# Substitutions in a minibinder against a Bacteroidota antibiotic biosynthesis monooxygenase

Target monooxygenase (possibly one domain of the protein): MIVRLVKMTFRPEEVQRFQGLFERWKDKIIGSPGCLALELLHDVEDPCVFFTHSHWRSPADLEAYRVSDVFGNVWPVVKTLFSSPAEAWSTTSEHLLPERKSSTPHLPE

Starting minibinder, 68 residues: SSEEEFERLKREYVRRLERAEDFERAMRRIYRRLMRSGSSFGQALMVAIIERMRGNRRFREFMRRLNQ

Backbone model:
Amino acid sequence: MIVRLVKMTFRPEEVQRFQGLFERWKDKIIGSPGCLALELLHDVEDPCVFFTHSHWRSPADLEAYRVSDVFGNVWPVVKTLFSSPAEAWSTTSEHLLPERKSSTPHLPE
Amino acid sequence: SSEEEFERLKREYVRRLERAEDFERAMRRIYRRLMRSGSSFGQALMVAIIERMRGNRRFREFMRRLNQ
């Protein structure tokens, strides 16, 4: 399993445009063969910084996604919104400790 | 059999990639052809082609360009 992180830094005026693109794109990403999880993270300090955090069954599944029209139709557009080049890491999980959970889930109002 | 067809097609597509003048265009054309129907056969074949190509210099260069 591959854990993929992509850090994106946007021009301030493009943040809402990116968020709109991701809303349309996310279902196509998670629907890609071998995509096991997808999360969009927003930096708590810098409103212009986001991360995609995704899980892929294998390196080949991730590589196939990057060849796809899903990636090829959207990524070039997203790149035009950056204030600096994106950074990416493909990793394997070395340690995963279970999340602590209450016996009764806390539901939002 | 479908297993024999799978291996034949894998070898055929790998050969096309190895001989392609424009590697990226060839790779994207193969991807589109195999993934068009959404079939499990096409998906498995695309993954198998990539597994075979991961050690190939042109494939590694292509993947690096995607990161740029």

The site centred on a mostly helical stretch of the target, from P59 to K79, with target R4 and P33 nearby. It mixed small nonpolar side chains (target A60, A64 and V67) with charged ones (target E63, R66 and D69), and the binder faced it with helices 2, 3 and 4.

However believable they look, all the structures and binding outcomes here were computed, not measured. Target residues are labelled as such, and all others belong to the binder.

## 1. N67->R

The N67->R mutant was a poorer predicted binder than the starting design. N67, at the end of helix 4, had hydrogen bonded to target R66. The mutant could not be placed reliably, so its contacts were unknown, but repulsion between the two arginines was a reasonable suspect.

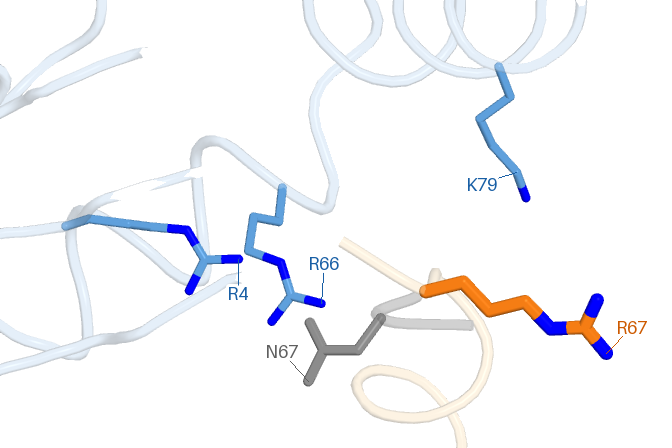
Binder N67->R with target R4, R66 and K79, showing the old side chain in gray, the new one in orange and target residues in blue. Throughout, dashed lines are the polar contacts of just the one model drawn; the description keeps to bonds found in a majority of the models.

## 2. N67->D

N67->D gave a better predicted binder than the start and became the current lead. The hydrogen bond to target R66 gave way to salt bridges with target R4 and R66. Aspartate is about the size of asparagine but negatively charged, so the three residues tried here suggested that this basic patch favored an opposite charge.

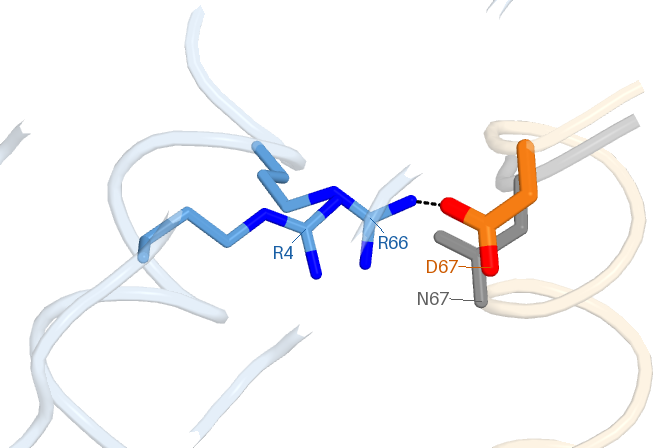
Binder N67->D beside target R4 and R66.

## 3. R33->E and D67->N

Combining R33->E with D67->N made a poorer predicted binder than the current lead. Position 33, in helix 2, had no lasting contact with the target as either residue. Restoring N67 traded the salt bridges for the original hydrogen bond to target R66. Given mutant 2, that reversal probably explained the decline, though the effect of E33 was not tested separately.

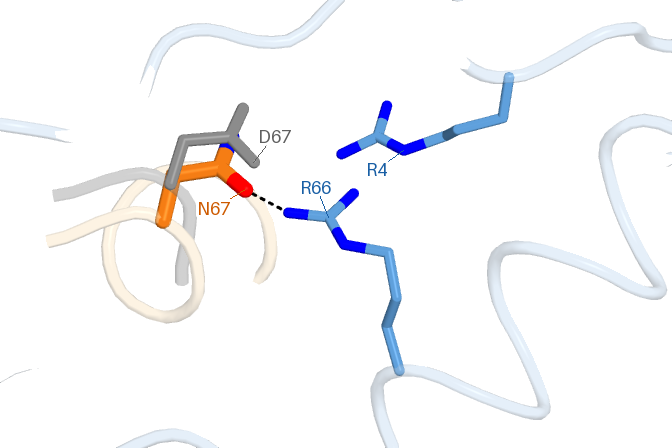
Binder D67->N with target R4 and R66.

## 4. R54->M

With R54->M, the design was a poorer predicted binder. R54 in helix 3 had lain against target E63 and formed a salt bridge with it, whereas methionine met target P59 and A60. Elsewhere, V47 reached target A60 and M63 reached target V67, while Y31 lost target A64. The added nonpolar contacts apparently could not replace the charge pair.

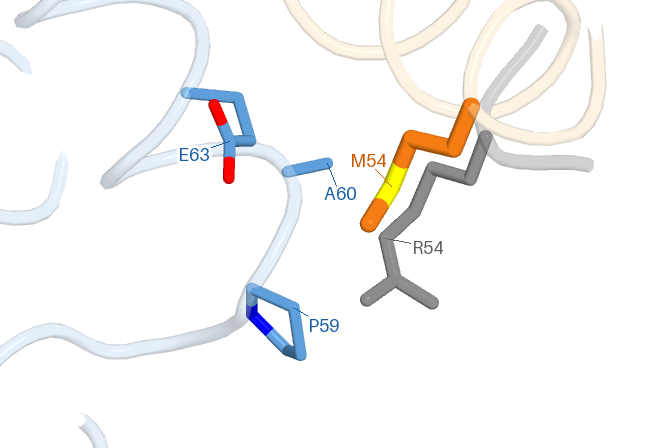
Binder R54->M near target P59, A60 and E63.

## 5. R15->A

R15->A produced a comparable predicted binder and was not kept. Neither side chain at this helix 1 position engaged the target consistently, which fitted the lack of a clear change.

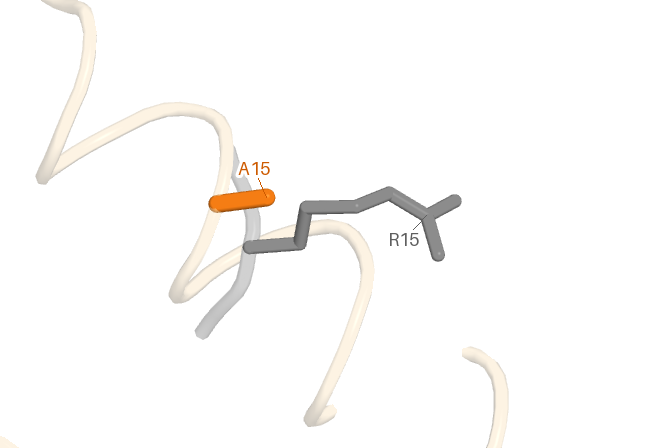
Binder R15->A, with no target residue close enough to draw.

## 6. R16->E and Y31->H

The mutant carrying R16->E and Y31->H was a better predicted binder, and both substitutions joined D67 in the current lead. In helix 2, H31 kept the tyrosine's contacts with target A64, V67 and S68 and added a hydrogen bond to the backbone of target A64. R28 gained packing against target V67 and a hydrogen bond to the backbone of target S68, while R54 lost its packing against target E63.

Position 16 stayed off the interface. The smaller, polar ring at 31 was therefore the likelier cause, but neither substitution was tried alone.

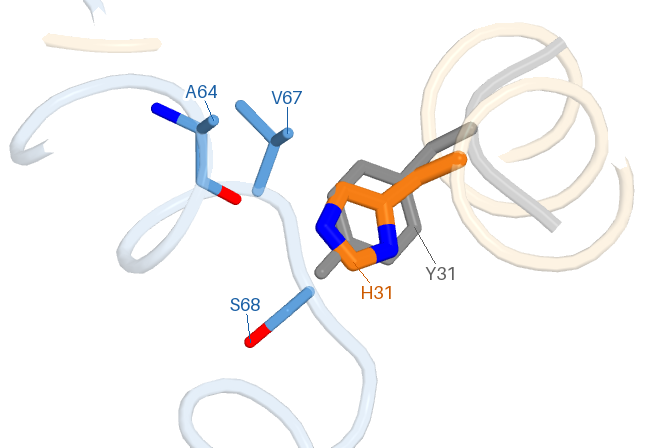
Binder Y31->H with target A64, V67 and S68.

## 7. R28->N

A far poorer predicted binder came from R28->N. The arginine had rested against target V67 and hydrogen bonded to the backbone of target V67 and S68. No dependable binding arrangement emerged for the mutant. Asparagine can also donate hydrogen bonds, but it may have been too short to reach.

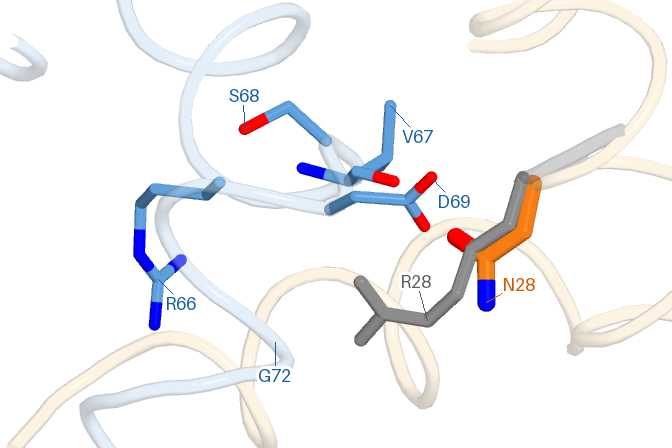
Binder R28->N laid onto the earlier design's pose, with target R66, V67, S68, D69 and G72.

## 8. M27->F and R54->N

Together, M27->F and R54->N yielded a much poorer predicted binder. M27 had touched target V67, and R54 had paired with target E63, but the mutant's placement was uncertain. Removing the positive charge plausibly hurt, as in mutant 4, and a rigid ring at 27 might have crowded the interface. The two effects could not be separated.

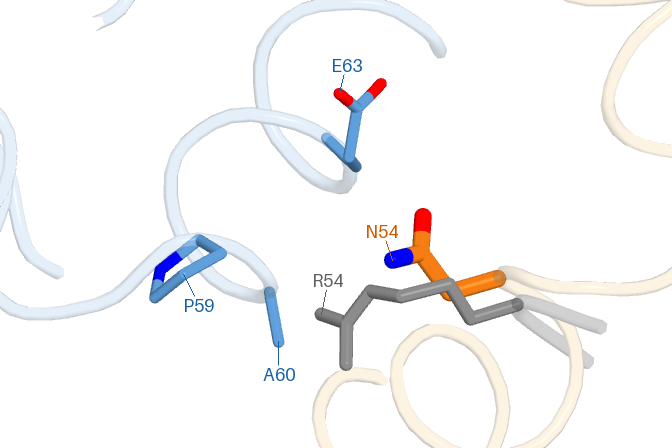
Binder R54->N alongside target P59, A60 and E63.

## 9. R28->Y

R28->Y left the design a far poorer predicted binder. Tyrosine still lay against target V67, but the hydrogen bonds to the target backbone disappeared. H31 also lost packing against target A64, and L66 against target F71, although R54 regained it against target E63. Taken with mutant 7, this implied that position 28 needed arginine's combination of reach and hydrogen bond donors.

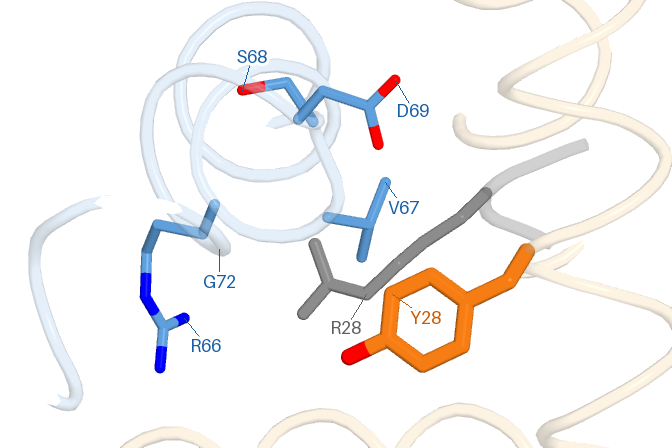
Binder R28->Y with target R66, V67, S68, D69 and G72.

## 10. H31->A and M63->D

The pair H31->A and M63->D made a poorer predicted binder. Of the histidine's contacts, A31 retained only target V67. M63 had lain along target E63 and R66. D63 formed a salt bridge and a backbone hydrogen bond with target R66, but also brought its negative charge close to target E63.

R28 lost its hold on target V67 and S68, while M35, V47 and R54 picked up target S68, A60 and P59, respectively. Either a loosened helix 2 or charge repulsion could have outweighed these gains.

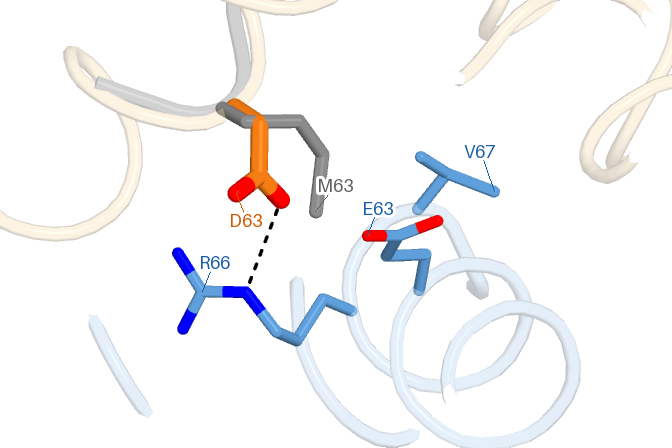
Binder M63->D beside target E63, R66 and V67.

## 11. E51->K and L66->F

Introducing E51->K and L66->F gave a much poorer predicted binder. K51 touched target A60 just as glutamate had. F66 kept the leucine's contact with target F71 and its backbone hydrogen bond to target W75, but leaned against target W75 in place of target R66. H31 lost packing against target A64. These modest shifts did not explain so large a drop, or show which substitution caused it.

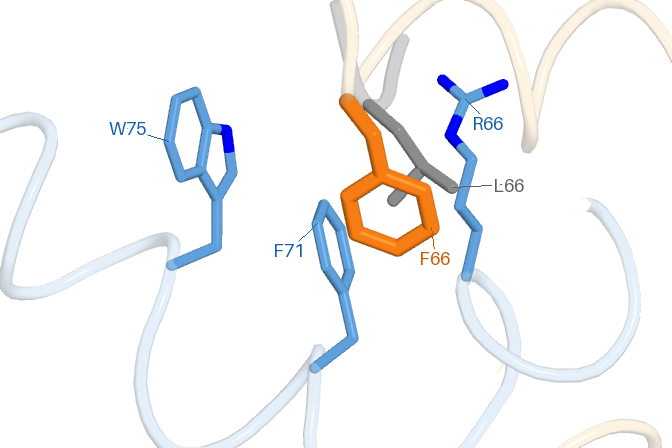
Binder L66->F with target R66, F71 and W75.

## 12. L17->A

L17->A resulted in a better predicted binder and was carried into the current lead. Neither residue at this helix 1 position made a persistent target contact. Elsewhere there were only losses of packing, by M27 against target V67 and by M63 against target R66. The contacts did not account for the gain, though the smaller side chain might have changed how the binder's helices settled together.

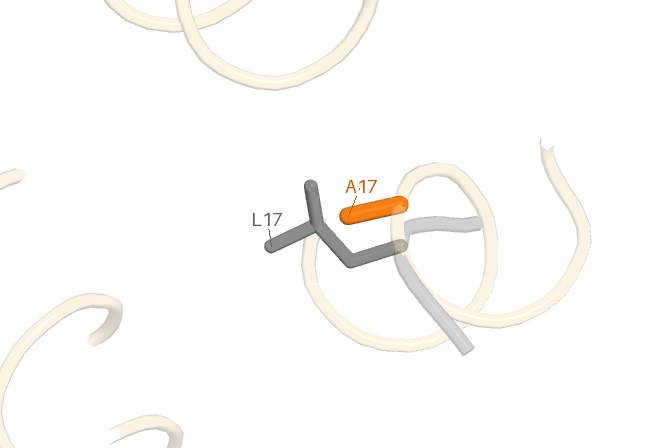
Binder L17->A, with no target residue near enough to be shown.

## 13. Q68->G

Against the current lead, Q68->G was a poorer predicted binder. The terminal Q68 had made a backbone hydrogen bond to target K79, whereas G68 made them to target R4 and R66. Its neighbour D67 switched its salt bridge from target R66 to target K79. Glycine's flexibility may have let the tail rearrange at the expense of a more useful pairing.

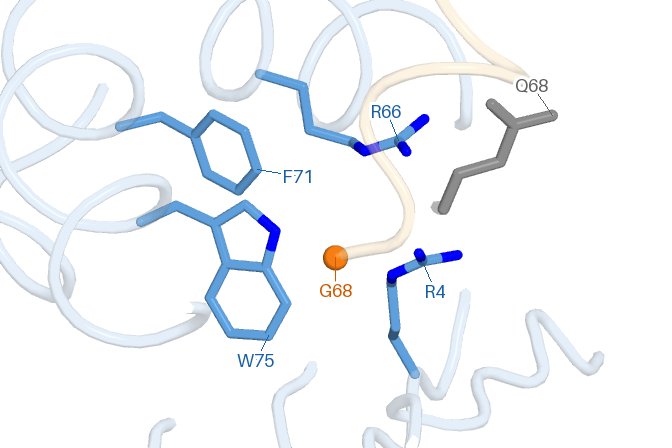
Binder Q68->G, the old binder laid onto the new pose, with target R4, R66, F71 and W75.

## 14. I50->Y

I50->Y turned the current lead into a far poorer predicted binder. I50 in helix 3 had nestled against target A60, E63 and A64, and the mutant had no well-defined position on the target. Alanines let a partner helix approach closely, so there was probably too little room for tyrosine.

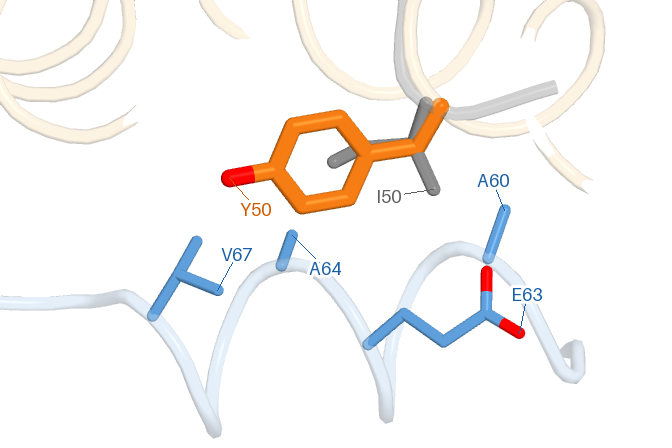
Binder I50->Y near target A60, E63, A64 and V67.

## 15. V47->L

The V47->L mutant was a much poorer predicted binder. V47 had only grazed target A60 and D61, yet with leucine the complex could not be modelled with confidence. Such light contacts offered little explanation. Perhaps the longer side chain pushed helix 3 away from the target or disturbed the binder's own packing.

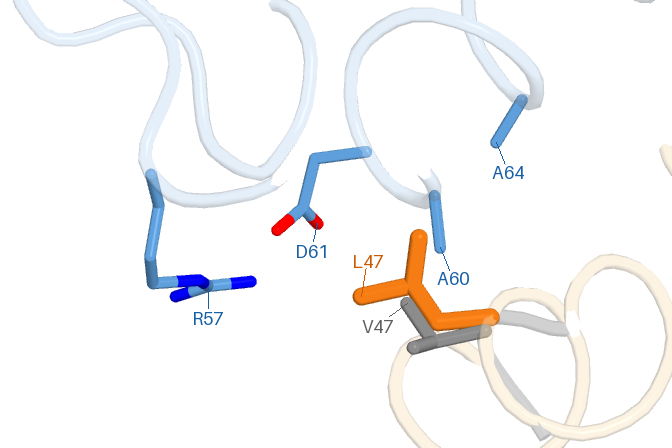
Binder V47->L laid onto the earlier design's pose, with target R57, A60, D61 and A64.

## 16. H31->V and F59->V

H31->V plus F59->V produced a far poorer predicted binder. H31 had contacted target A64, V67 and S68, and F59 in helix 4 had rested on target E63. Where the mutant sat was unresolved. Valine lacks the reach of either ring, has no side-chain hydrogen bonding and suits helices less well than many residues, so either substitution could have contributed.

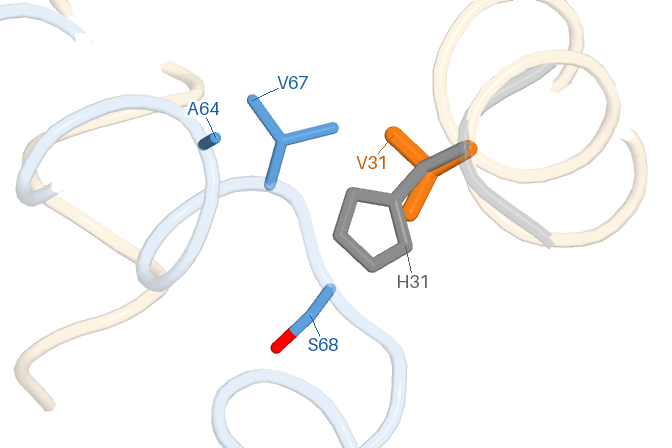
Binder H31->V laid onto the earlier design's pose, with target A64, V67 and S68.

## 17. Q43->E and V47->P

With Q43->E and V47->P, the result was a much poorer predicted binder. E43 preserved the contact with target P33, and P47, like valine, only brushed target A60 and D61. However, H31 lost its hydrogen bond to the backbone of target A64. Proline lacks a backbone NH and may have distorted helix 3, though the new charge at 43 could not be excluded.

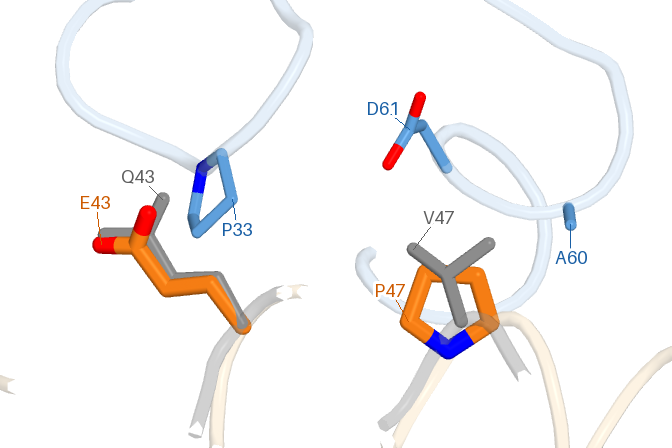
Binder Q43->E and V47->P with target P33, A60 and D61.

## The final design and what the predictions favored

The best design was mutant 12, carrying R16->E, L17->A, Y31->H and N67->D. It was a far better predicted binder than the start, with a confidently modelled interface.

Final sequence: SSEEEFERLKREYVREAERAEDFERAMRRIHRRLMRSGSSFGQALMVAIIERMRGNRRFREFMRRLDQ

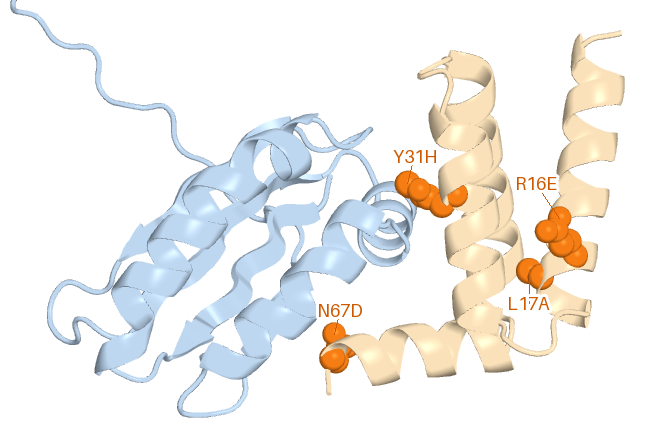
The whole final complex, with the target in pale blue, the binder in pale orange and side chains that differ from the start as orange spheres.

On helix 2, the predictions favored side chains that hydrogen bonded to the target backbone: a long arginine at 28 for target V67 and S68, and probably a compact histidine at 31 for target A64. They also favored complementary charges, with an acid at 67 for target R66 and arginine at 54 for target E63. R32 paired with target D69 as well, but was never varied.

Close packing supplied much of the rest. I50 covered target A60 and A64, F59 and M63 met target E63, F62 met target V67, and L66 lay against target R66 and F71. Off the interface, alanine was preferred to leucine at 17, for unclear reasons.

The predictions argued against more bulk at 47 or 50, replacing the arginine at 28 or 54, a positive charge at 67 and glycine at 68. Proline at 47, an acid at 63, small nonpolar residues at 31 and the K51/F66 combination also looked unfavorable, though that evidence came only from double substitutions.